# Changing a nanobody against a MerR family regulator

The target is a MerR family transcriptional regulator from Paenibacillus.

Target sequence: MLTYKIDEVAKQCGLTKRTIRYYEEIGLLPSPQRSEGNMRLYTQEDVDLLKKIVSAKEVLGFSLQELQRYISAAEILKGQREEYRERTDNLLPAERREMLEDMEAALNEQLELMEGKINSIRMLQTELEELRVRVRERKILLDKELGSAPS

Starting nanobody, numbered sequentially: EVQLLESGGGLVQPGGSLRLSCAASGRTFRLNLMGWFRQAPGKGREFVATISRSSYFIYYGDSVKGRFTISRDNSKNTAYLQMNSLRAEDTAVYYCAAGKIFQLQAKPPENYDYWGQGTQVTVSS

In silico complex, binder last:
């Protein structure tokens, strides 16, 4: 019901209008509705999606391909959860199990992307910890030399 | 498996409207993507529109933006294409397509696992 113009969306999301149009062009956003004057109209759901994209890119360092994988998995999960709730009695148990398998696959995709980011951070942390160990060892050796001060 | 049956094609005057339907049968609970392509004589298949299972992700080809509207009714396993302000250039065989896997944009035909036989749309005075 409530819609926003591109200027309002840009302000709310901390993005330029050019970036919002780019995300639409590459498919990170759906095609927006148009007013009678051919003006793009965005929903709150569009704004919420853009905020998630900003957070994933700026905070978590997601690449474009990682964002596409994440959003695609999220859409699969959303659509199947809604249908599963609404149609439980219209499907055989085996078919319901297949829907749950598809939901699990979508969740695993999102979790694998998250684990990848955590592992990258852990690797950098380990490198710094190892360097810190070497720095400390060198200090100890120098401390021994200083404690043995010349007479 | 899944079968797709298009209906609603026909002859229409320029500026007119037509509504296509695509009824899916079989294992429809796996269809995360439904869409429409068209093929005019002597041309390759052209992407027209696609819609995700939740109906939130909707994409249109550049030539139809603002004139065509895709929708879907999951309770009837049916996708619809409302075509307004039709032009002679819209004359083509229209194919319904459906896919098990949703991908953003979803314009390449390779993203679709199932295809209908097509319905003719002719825009002529």
């Amino acid at each position: 019901m409530l819609t926003y113009k591109i200027d309002e969306v840009a302000k709310q999301c901390g993005l330029t209008k050019r970036t919002i149009r780019y995300y639409e062009e590459i498919g990170l956003l759906p095609s927006p509705q148009r007013s009678e004057g051919n003006m793009r109209l965005y929903t709150q759901e569009d704004v919420d999606l853009l905020k998630k994209i900003v957070s994933a890119k700026e905070v978590l360092g997601f690449s474009l391909q990682e964002l596409q994988r994440y959003i695609s998995a999220a859409e699969i999960l959303k659509g199947q959860r809604e249908e599963y709730r609404e149609r439980t009695d219209n499907l055989l148990p085996a078919e319901r199990r297949e829907m749950l398998e598809d939901m699990e696959a979508a969740l695993n995709e999102q979790l694998e992307l998250m684990e990848g980011k955590i592992n990258s951070i852990r690797m950098l942390q380990t490198e710094l910890e190892e360097l810190r160990v070497r720095v400390r060892e060198r200090k100890i050796l120098l401390d021994k030399e200083l404690g043995s001060a010349p007479s | 498996e899944v079968q797709l049956l298009e209906s609603g094609g026909g002859l229409v005057q320029p500026g007119g409207s037509l509504r296509l339907s695509c009824a899916a049968s079989g294992r429809t609970f796996r269809l995360n993507l439904m869409g429409w392509f068209r093929q005019a004589p002597g041309k390759g298949r052209e992407f027209v529109a696609t819609i995700s299972r939740s109906s939130y992700f909707i994409y249109y080809g550049d030539s139809v933006k603002g004139r065509f509207t895709i929708s879907r009714d999951n309770s009837k396993n049916t996708a619809y294409l409302q075509m307004n302000s039709l032009r002679a250039e819209d004359t083509a065989v229209y194919y319904c397509a459906a896919g098990k896997i949703f991908q953003l944009q979803a314009k390449p035909p390779e993203n679709y696992d199932y295809w209908g036989q097509g319905t003719q749309v002719t825009v002529s005075s």

All structures here are computed, and effects on binding are inferred from those models rather than measured.

## Round 1: histidine in place of Arg30, tryptophan in place of Phe102

Each round modifies the parent sequence, the best design so far, and only improvements carry forward. Binder Arg30 (CDR1) forms a salt bridge with target Asp102, while binder Phe102 (CDR3) rests on target Ser72, Glu75 and Ile76. Characterise the binding outcome of these changes.

Prediction: Greatly impaired binding. No reliable bound arrangement emerges. Lost charge or added bulk could be responsible.

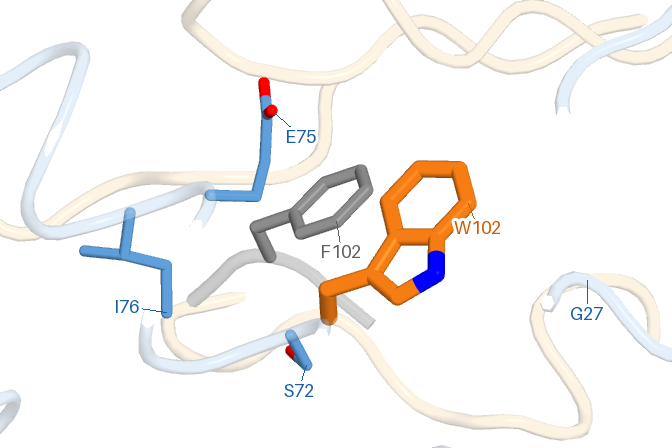
Tryptophan (new, orange) in place of Phe102 (old, gray), with target Gly27, Ser72, Glu75 and Ile76 (blue). In every panel, a dashed line is a polar contact in that particular model; some don't hold up in repeat predictions, and the text doesn't count them.

## Round 2: lysine in place of Phe29

Binder Phe29 (CDR1) lies against target Leu91, Glu95, Glu98 and Met99. Would you expect lysine to loosen the binder's hold?

Prediction: Yes, it loosens greatly. Lysine touches only target Asp102, and binder Arg27 loses its salt bridge. Removing the ring apparently unseats this loop.

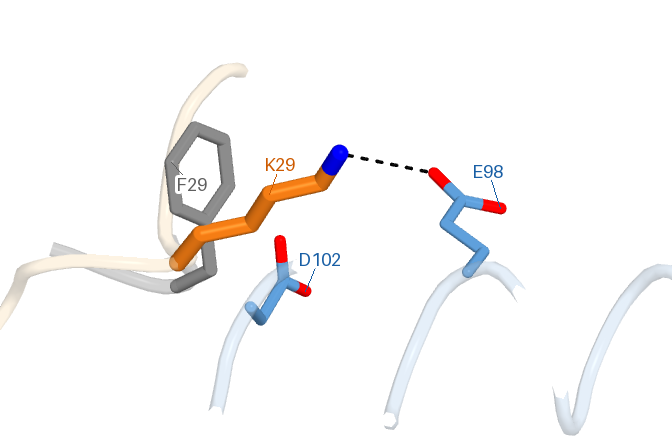
Lysine in place of Phe29, with target Glu98 and Asp102 and the old binder laid onto the new pose.

## Round 3: isoleucine in place of Arg27

Binder Arg27 (CDR1) pairs with target Glu98. What does isoleucine do to affinity?

Prediction: Lowers it sharply. The binder's placement becomes uncertain, plausibly because a hydrocarbon side chain cannot replace the salt bridge.

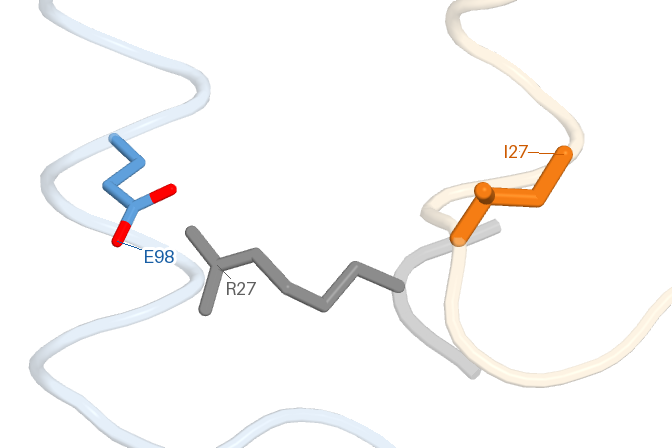
Isoleucine in place of Arg27, laid onto the parent's pose beside target Glu98.

## Round 4: serine in place of Leu104

Binder Leu104 (CDR3) nestles among target Gly27, Leu28, Gln68 and Ile71, with a backbone hydrogen bond to target Ser72. Would serine strengthen the grip?

Prediction: No, it weakens the grip. Serine reaches only target Gly27 and is probably too small and polar for this partly hydrophobic site.

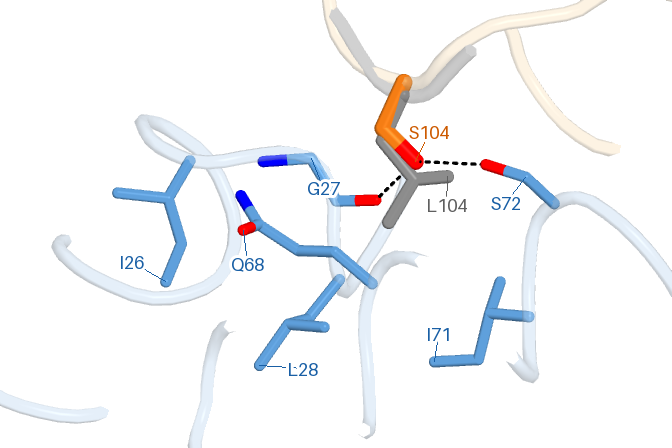
Serine in place of Leu104, with target Gly27, Leu28, Gln68, Ile71 and Ser72.

## Round 5: glutamate in place of Tyr56, tryptophan in place of Ile58

In CDR2, Tyr56 contacts target Pro30, Glu45, Asp46 and Leu49, hydrogen-bonding to Asp46. Binder Ile58 bonds through its backbone to target Ser31. Keep or toss these changes, binding-wise?

Prediction: Toss; binding worsens. Tryptophan retains backbone bonding and adds packing against target Pro30 and Ser31. Glutamate pairs with target Lys78 but gives up tyrosine's contacts and approaches the like-charged target Glu75, a possible cost.

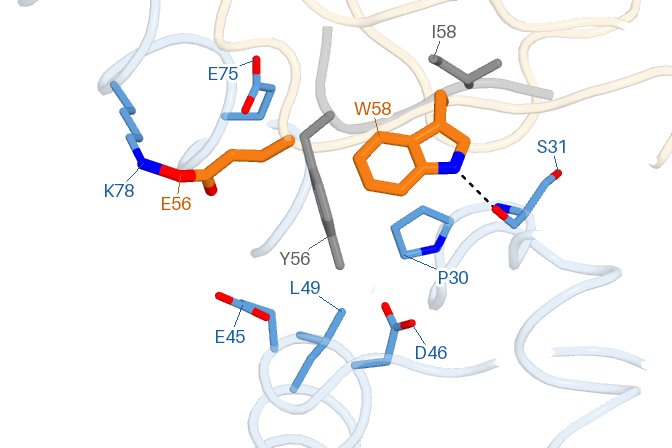
Glutamate in place of Tyr56 and tryptophan in place of Ile58, with target Pro30, Ser31, Asp46, Glu75 and Lys78.

## Round 6: valine in place of Phe57, isoleucine in place of Leu104

Binder Phe57 (CDR2) spans target Pro30, Leu49, Ile71 and Glu75, and binder Leu104 also touches that isoleucine. Characterise the binding outcome of these changes.

Prediction: Severely impaired binding. The complex cannot be modelled with confidence. Both replacements are hydrophobic, so size or branching may matter.

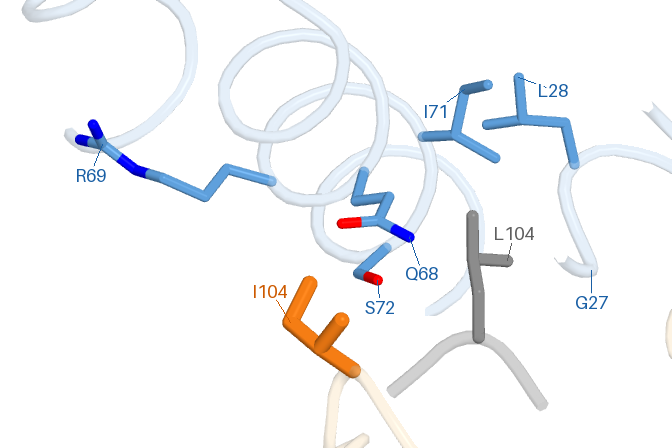
Isoleucine in place of Leu104, laid onto the parent's pose near target Leu28, Gln68 and Ile71.

## Round 7: isoleucine in place of Asn32

Binder Asn32 (CDR1) leans against target Ile76. Would you expect isoleucine to loosen the hold?

Prediction: Yes, considerably. No dependable pose appears. The original contact does not explain why, since isoleucine might seem a good partner for another isoleucine.

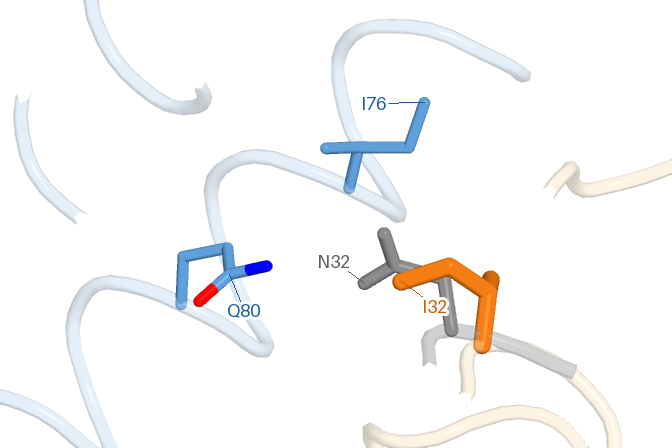
Isoleucine in place of Asn32, with target Ile76 and Gln80.

## Round 8: lysine in place of Arg53

Binder Arg53 (CDR2) runs along target Gly79, Gln80 and Glu83, forming a salt bridge with the last. What does lysine do to affinity?

Prediction: Raises it, giving a new parent sequence. Lysine preserves the bridge and adds a hydrogen bond to target Gln80. Its smaller charged tip may fit better here.

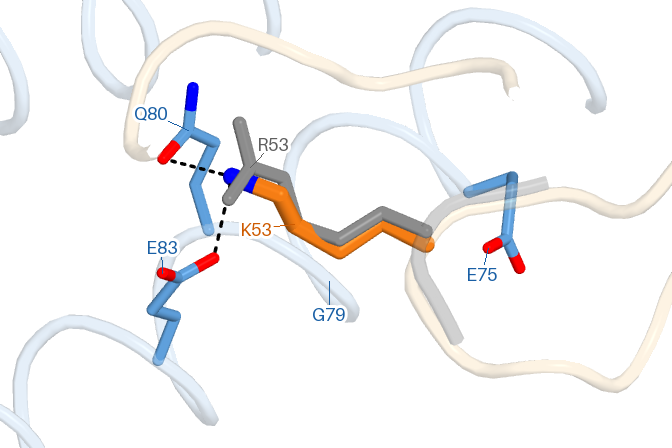
Lysine in place of Arg53, with target Gly79, Gln80 and Glu83.

## Round 9: lysine in place of Phe29

With Lys53 present, binder Phe29 still covers target Leu91, Glu95, Glu98 and Met99. Would lysine strengthen the grip now?

Prediction: No, it weakens the grip. Lysine bridges to target Glu83, bonds through its backbone to target Gln80, and touches target Leu91 and Glu95. However, binder Arg30 loses a bridge to target Glu98, and binder Leu104 and Gln105 each lose a hydrogen bond, perhaps outweighing the gains.

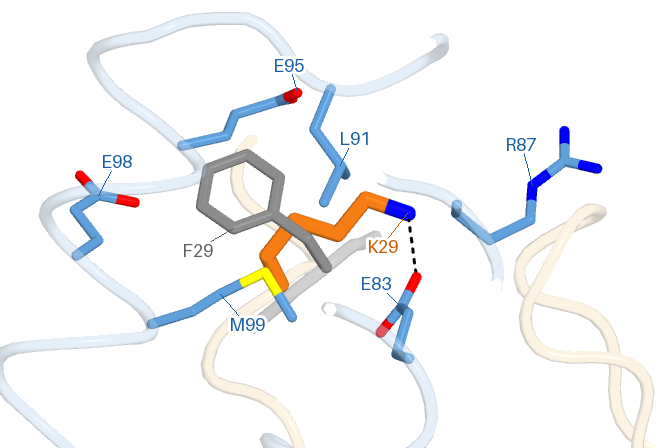
Lysine in place of Phe29, with target Glu83, Leu91, Glu95, Glu98 and Met99.

## Round 10: histidine in place of Ser54

Binder Ser54 (CDR2) hydrogen-bonds to target Glu75 through both backbone and side chain, and touches target Lys78. Keep or toss histidine?

Prediction: Toss; binding worsens greatly. The model finds no convincing placement. A ring probably cannot reproduce the small hydroxyl's close bonding.

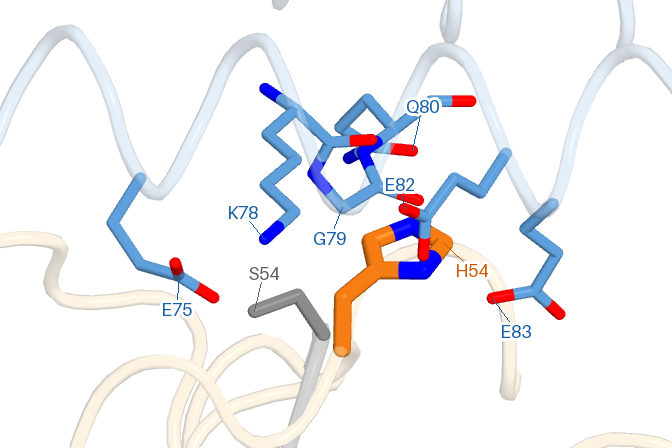
Histidine in place of Ser54, laid onto the parent's pose near target Glu75 and Lys78.

## Round 11: alanine in place of Ser55, glutamine in place of Asn111

Binder Ser55 (CDR2) only grazes target Glu75, and binder Asn111 (CDR3) has no consistent target contact. Characterise the binding outcome of these changes.

Prediction: Improved binding, so both join the parent sequence. Neither position gains contacts, although binder Tyr56 recovers packing against target Asp46 that was lost in round 8. The contacts leave the improvement largely unexplained.

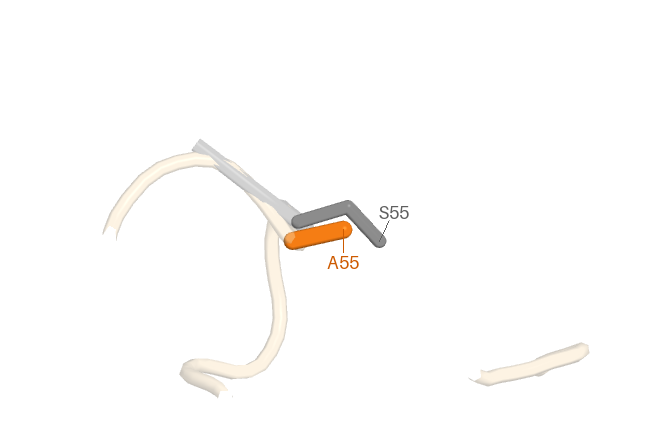
Alanine in place of Ser55, with no target residue close enough to draw.

## Round 12: tryptophan in place of Phe102

Binder Phe102 sits against target Ser72, Glu75 and Ile76. Would you expect tryptophan alone to loosen the hold?

Prediction: Yes, greatly. Tryptophan keeps those contacts, reaches target Ile71 and bonds through its backbone to target Ser72. Yet binder Tyr56 loses its packing against target Asp46, and binder Tyr60 its bond to target Ser31. The larger ring may displace the rest of the interface.

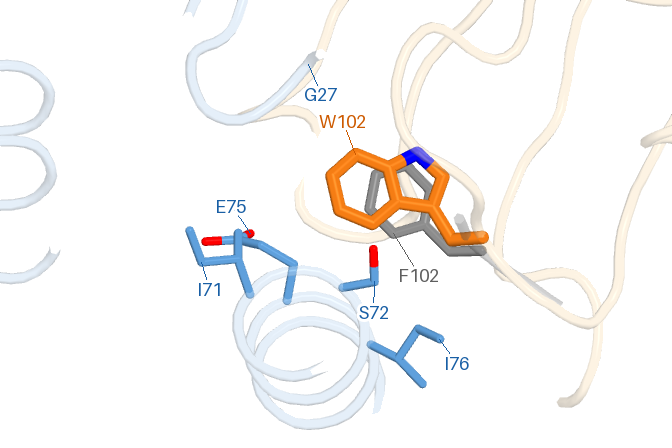
Tryptophan in place of Phe102, with target Ile71, Ser72, Glu75 and Ile76.

## Round 13: serine in place of Arg30, proline in place of Leu104

Binder Arg30 now bridges to target Glu98 and Asp102, while binder Leu104 occupies its site by target Leu28 and Ile71. What do these changes do to affinity?

Prediction: Lower it sharply. Serine forms neither bridge, and proline touches only target Gly27 and Gln68, losing the backbone bond to target Ser72. Either loss could contribute.

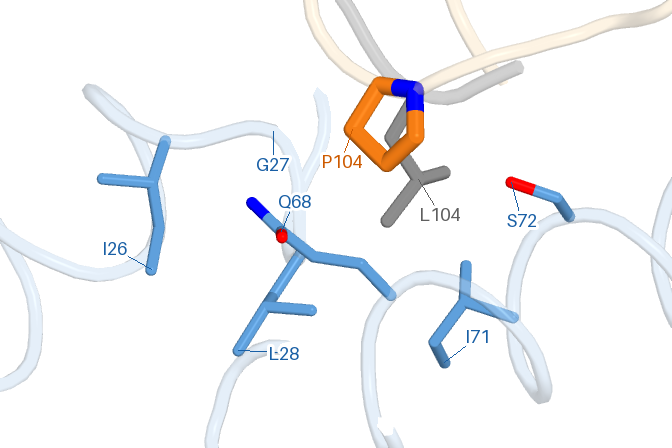
Proline in place of Leu104, with target Gly27, Leu28, Gln68, Ile71 and Ser72.

## Round 14: phenylalanine in place of Ile58, serine in place of Phe102

Binder Ile58 makes backbone bonds to target Ser31, and binder Phe102 covers target Ser72, Glu75 and Ile76. Would these changes strengthen the grip?

Prediction: No, the grip is much weaker. Phenylalanine preserves the backbone bonds, but serine merely brushes target Ser72 and Ile76. Lost aromatic packing is the likelier cause, though neither change is tested alone.

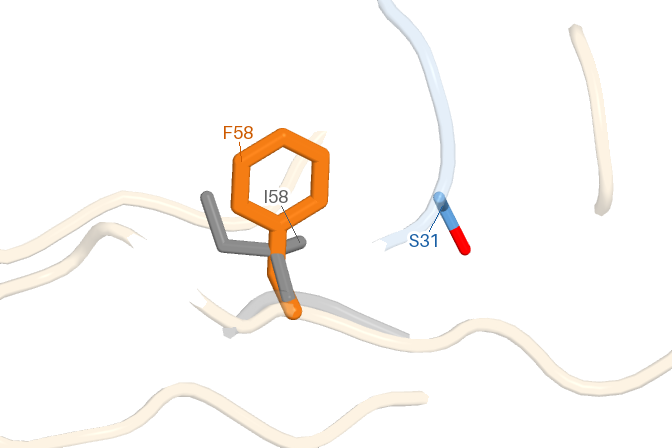
Phenylalanine in place of Ile58, with target Ser31.

## Round 15: tryptophan in place of Leu104

Binder Leu104 fits among target Gly27, Leu28, Gln68 and Ile71. Keep or toss tryptophan?

Prediction: Toss; binding worsens severely. Tryptophan trades those contacts for packing and a backbone bond with target Ile26. Since serine also fares poorly, the site seems to want a medium-sized hydrophobic group.

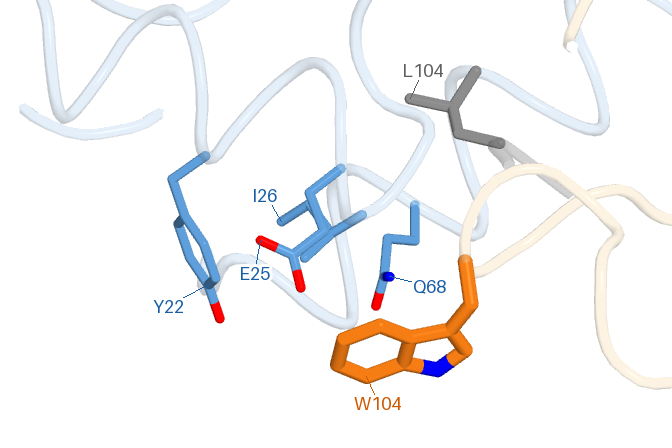
Tryptophan in place of Leu104, with target Tyr22, Glu25, Ile26 and Gln68 and the old binder laid onto the new pose.

## Round 16: lysine in place of Ser54, threonine in place of Tyr56

Binder Ser54 bonds to target Glu75, and binder Tyr56 contacts target Pro30, Glu45, Asp46 and Leu49. Characterise the binding outcome of these changes.

Prediction: Greatly impaired binding, with no trustworthy pose. Lysine may crowd serine's position, and threonine probably lacks tyrosine's reach.

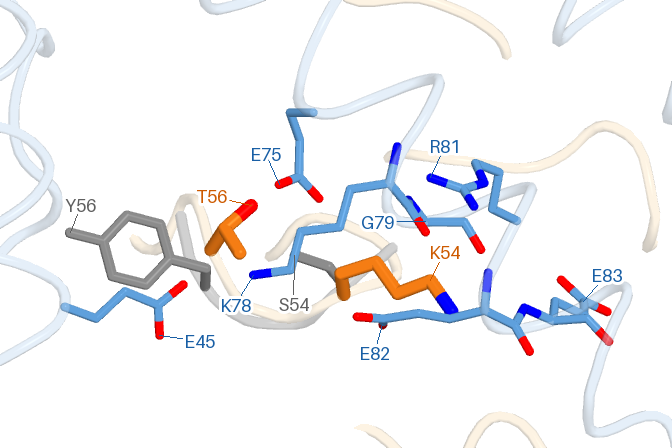
Lysine in place of Ser54 and threonine in place of Tyr56, laid onto the parent's pose near target Glu45, Glu75 and Lys78.

## Round 17: leucine in place of Phe57, phenylalanine in place of Leu104

Binder Phe57 lies on target Pro30, Leu49, Ile71 and Glu75, and binder Leu104 meets target Leu28 and Ile71. Would you expect this exchange to loosen the hold?

Prediction: Yes, greatly. The binding geometry is left unresolved. Overall composition is unchanged, suggesting that shape matters at one or both sites.

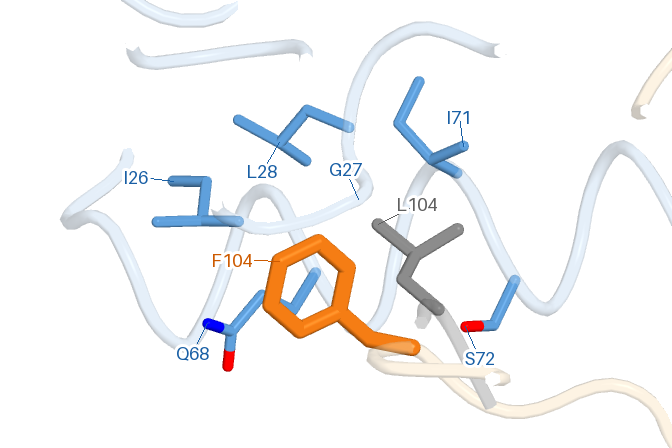
Phenylalanine in place of Leu104, with target Leu28, Gln68 and Ile71.

## Round 18: lysine in place of Phe29, glycine in place of Gln105

Binder Phe29 now touches target Glu95, Glu98 and Met99, with a backbone bond to target Gln80. Binder Gln105 (CDR3) bonds to target Glu25's backbone and contacts target Ile26 and Gly27. What do these changes do to affinity?

Prediction: Raise it, and both are kept. Glycine only skims target Gly27. Lysine retains the backbone bond, bridges to target Glu83 and lies along target Leu91, Glu95 and Met99, despite the nearby positive charge of target Arg87. Binder Arg30 gains a bridge to target Glu101, and binder Asn32 a hydrogen bond to target Asp102.

Lysine alone loses in two earlier parents, so its value may depend on context, whether Gly105 or the round 11 changes. Neither new change can take sole credit.

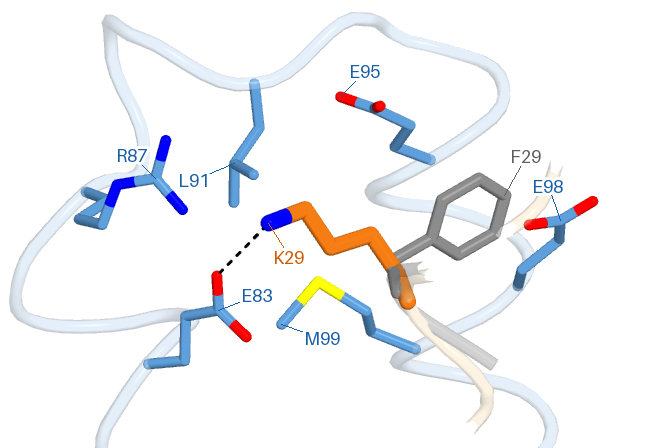
Lysine in place of Phe29, with target Glu83, Arg87, Leu91, Glu95 and Met99.

## The resulting design

The best design carries Lys29, Lys53, Ala55, Gly105 and Gln111. Its interface is modelled confidently, and its predicted binding is far better than the starting nanobody's.

Final sequence: EVQLLESGGGLVQPGGSLRLSCAASGRTKRLNLMGWFRQAPGKGREFVATISKSAYFIYYGDSVKGRFTISRDNSKNTAYLQMNSLRAEDTAVYYCAAGKIFQLGAKPPEQYDYWGQGTQVTVSS

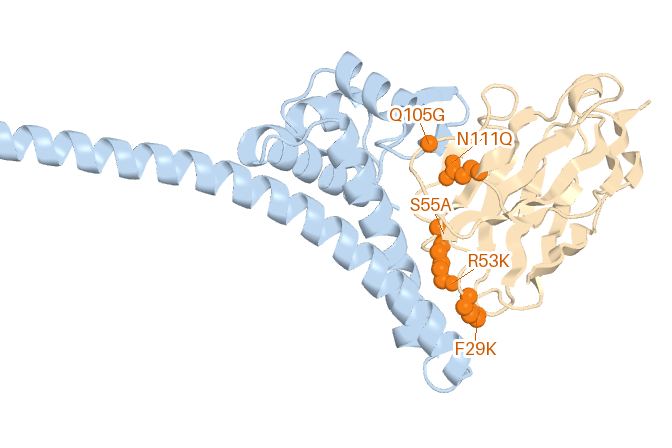
The final complex, with the target pale blue, the binder pale orange and changed side chains as orange spheres.

## What this target wants

The predictions favor positive charges facing the target's acidic helical surface: binder Arg27 at Glu98, binder Arg30 at Glu101 and Asp102, and binder Lys53 at Glu83. Binder Lys29 is favored only alongside the other retained changes.

They also favor closely fitted hydrophobic groups, with binder Phe57 and Leu104 around target Ile71, binder Phe102 against target Ile76, and binder Tyr56 over target Pro30 and Leu49. Evidence for Tyr56 and Phe57 comes only from paired changes. Small polar residues suit binder positions 32 and 54, the latter bonding to target Glu75, while the backbones of binder Ile58 and Tyr60 hold target Ser31.

The predictions argue against removing the CDR1 arginines, enlarging Ser54 or Phe102, and making Leu104 much smaller or larger. Extra contacts at one position may not help if they cost contacts elsewhere.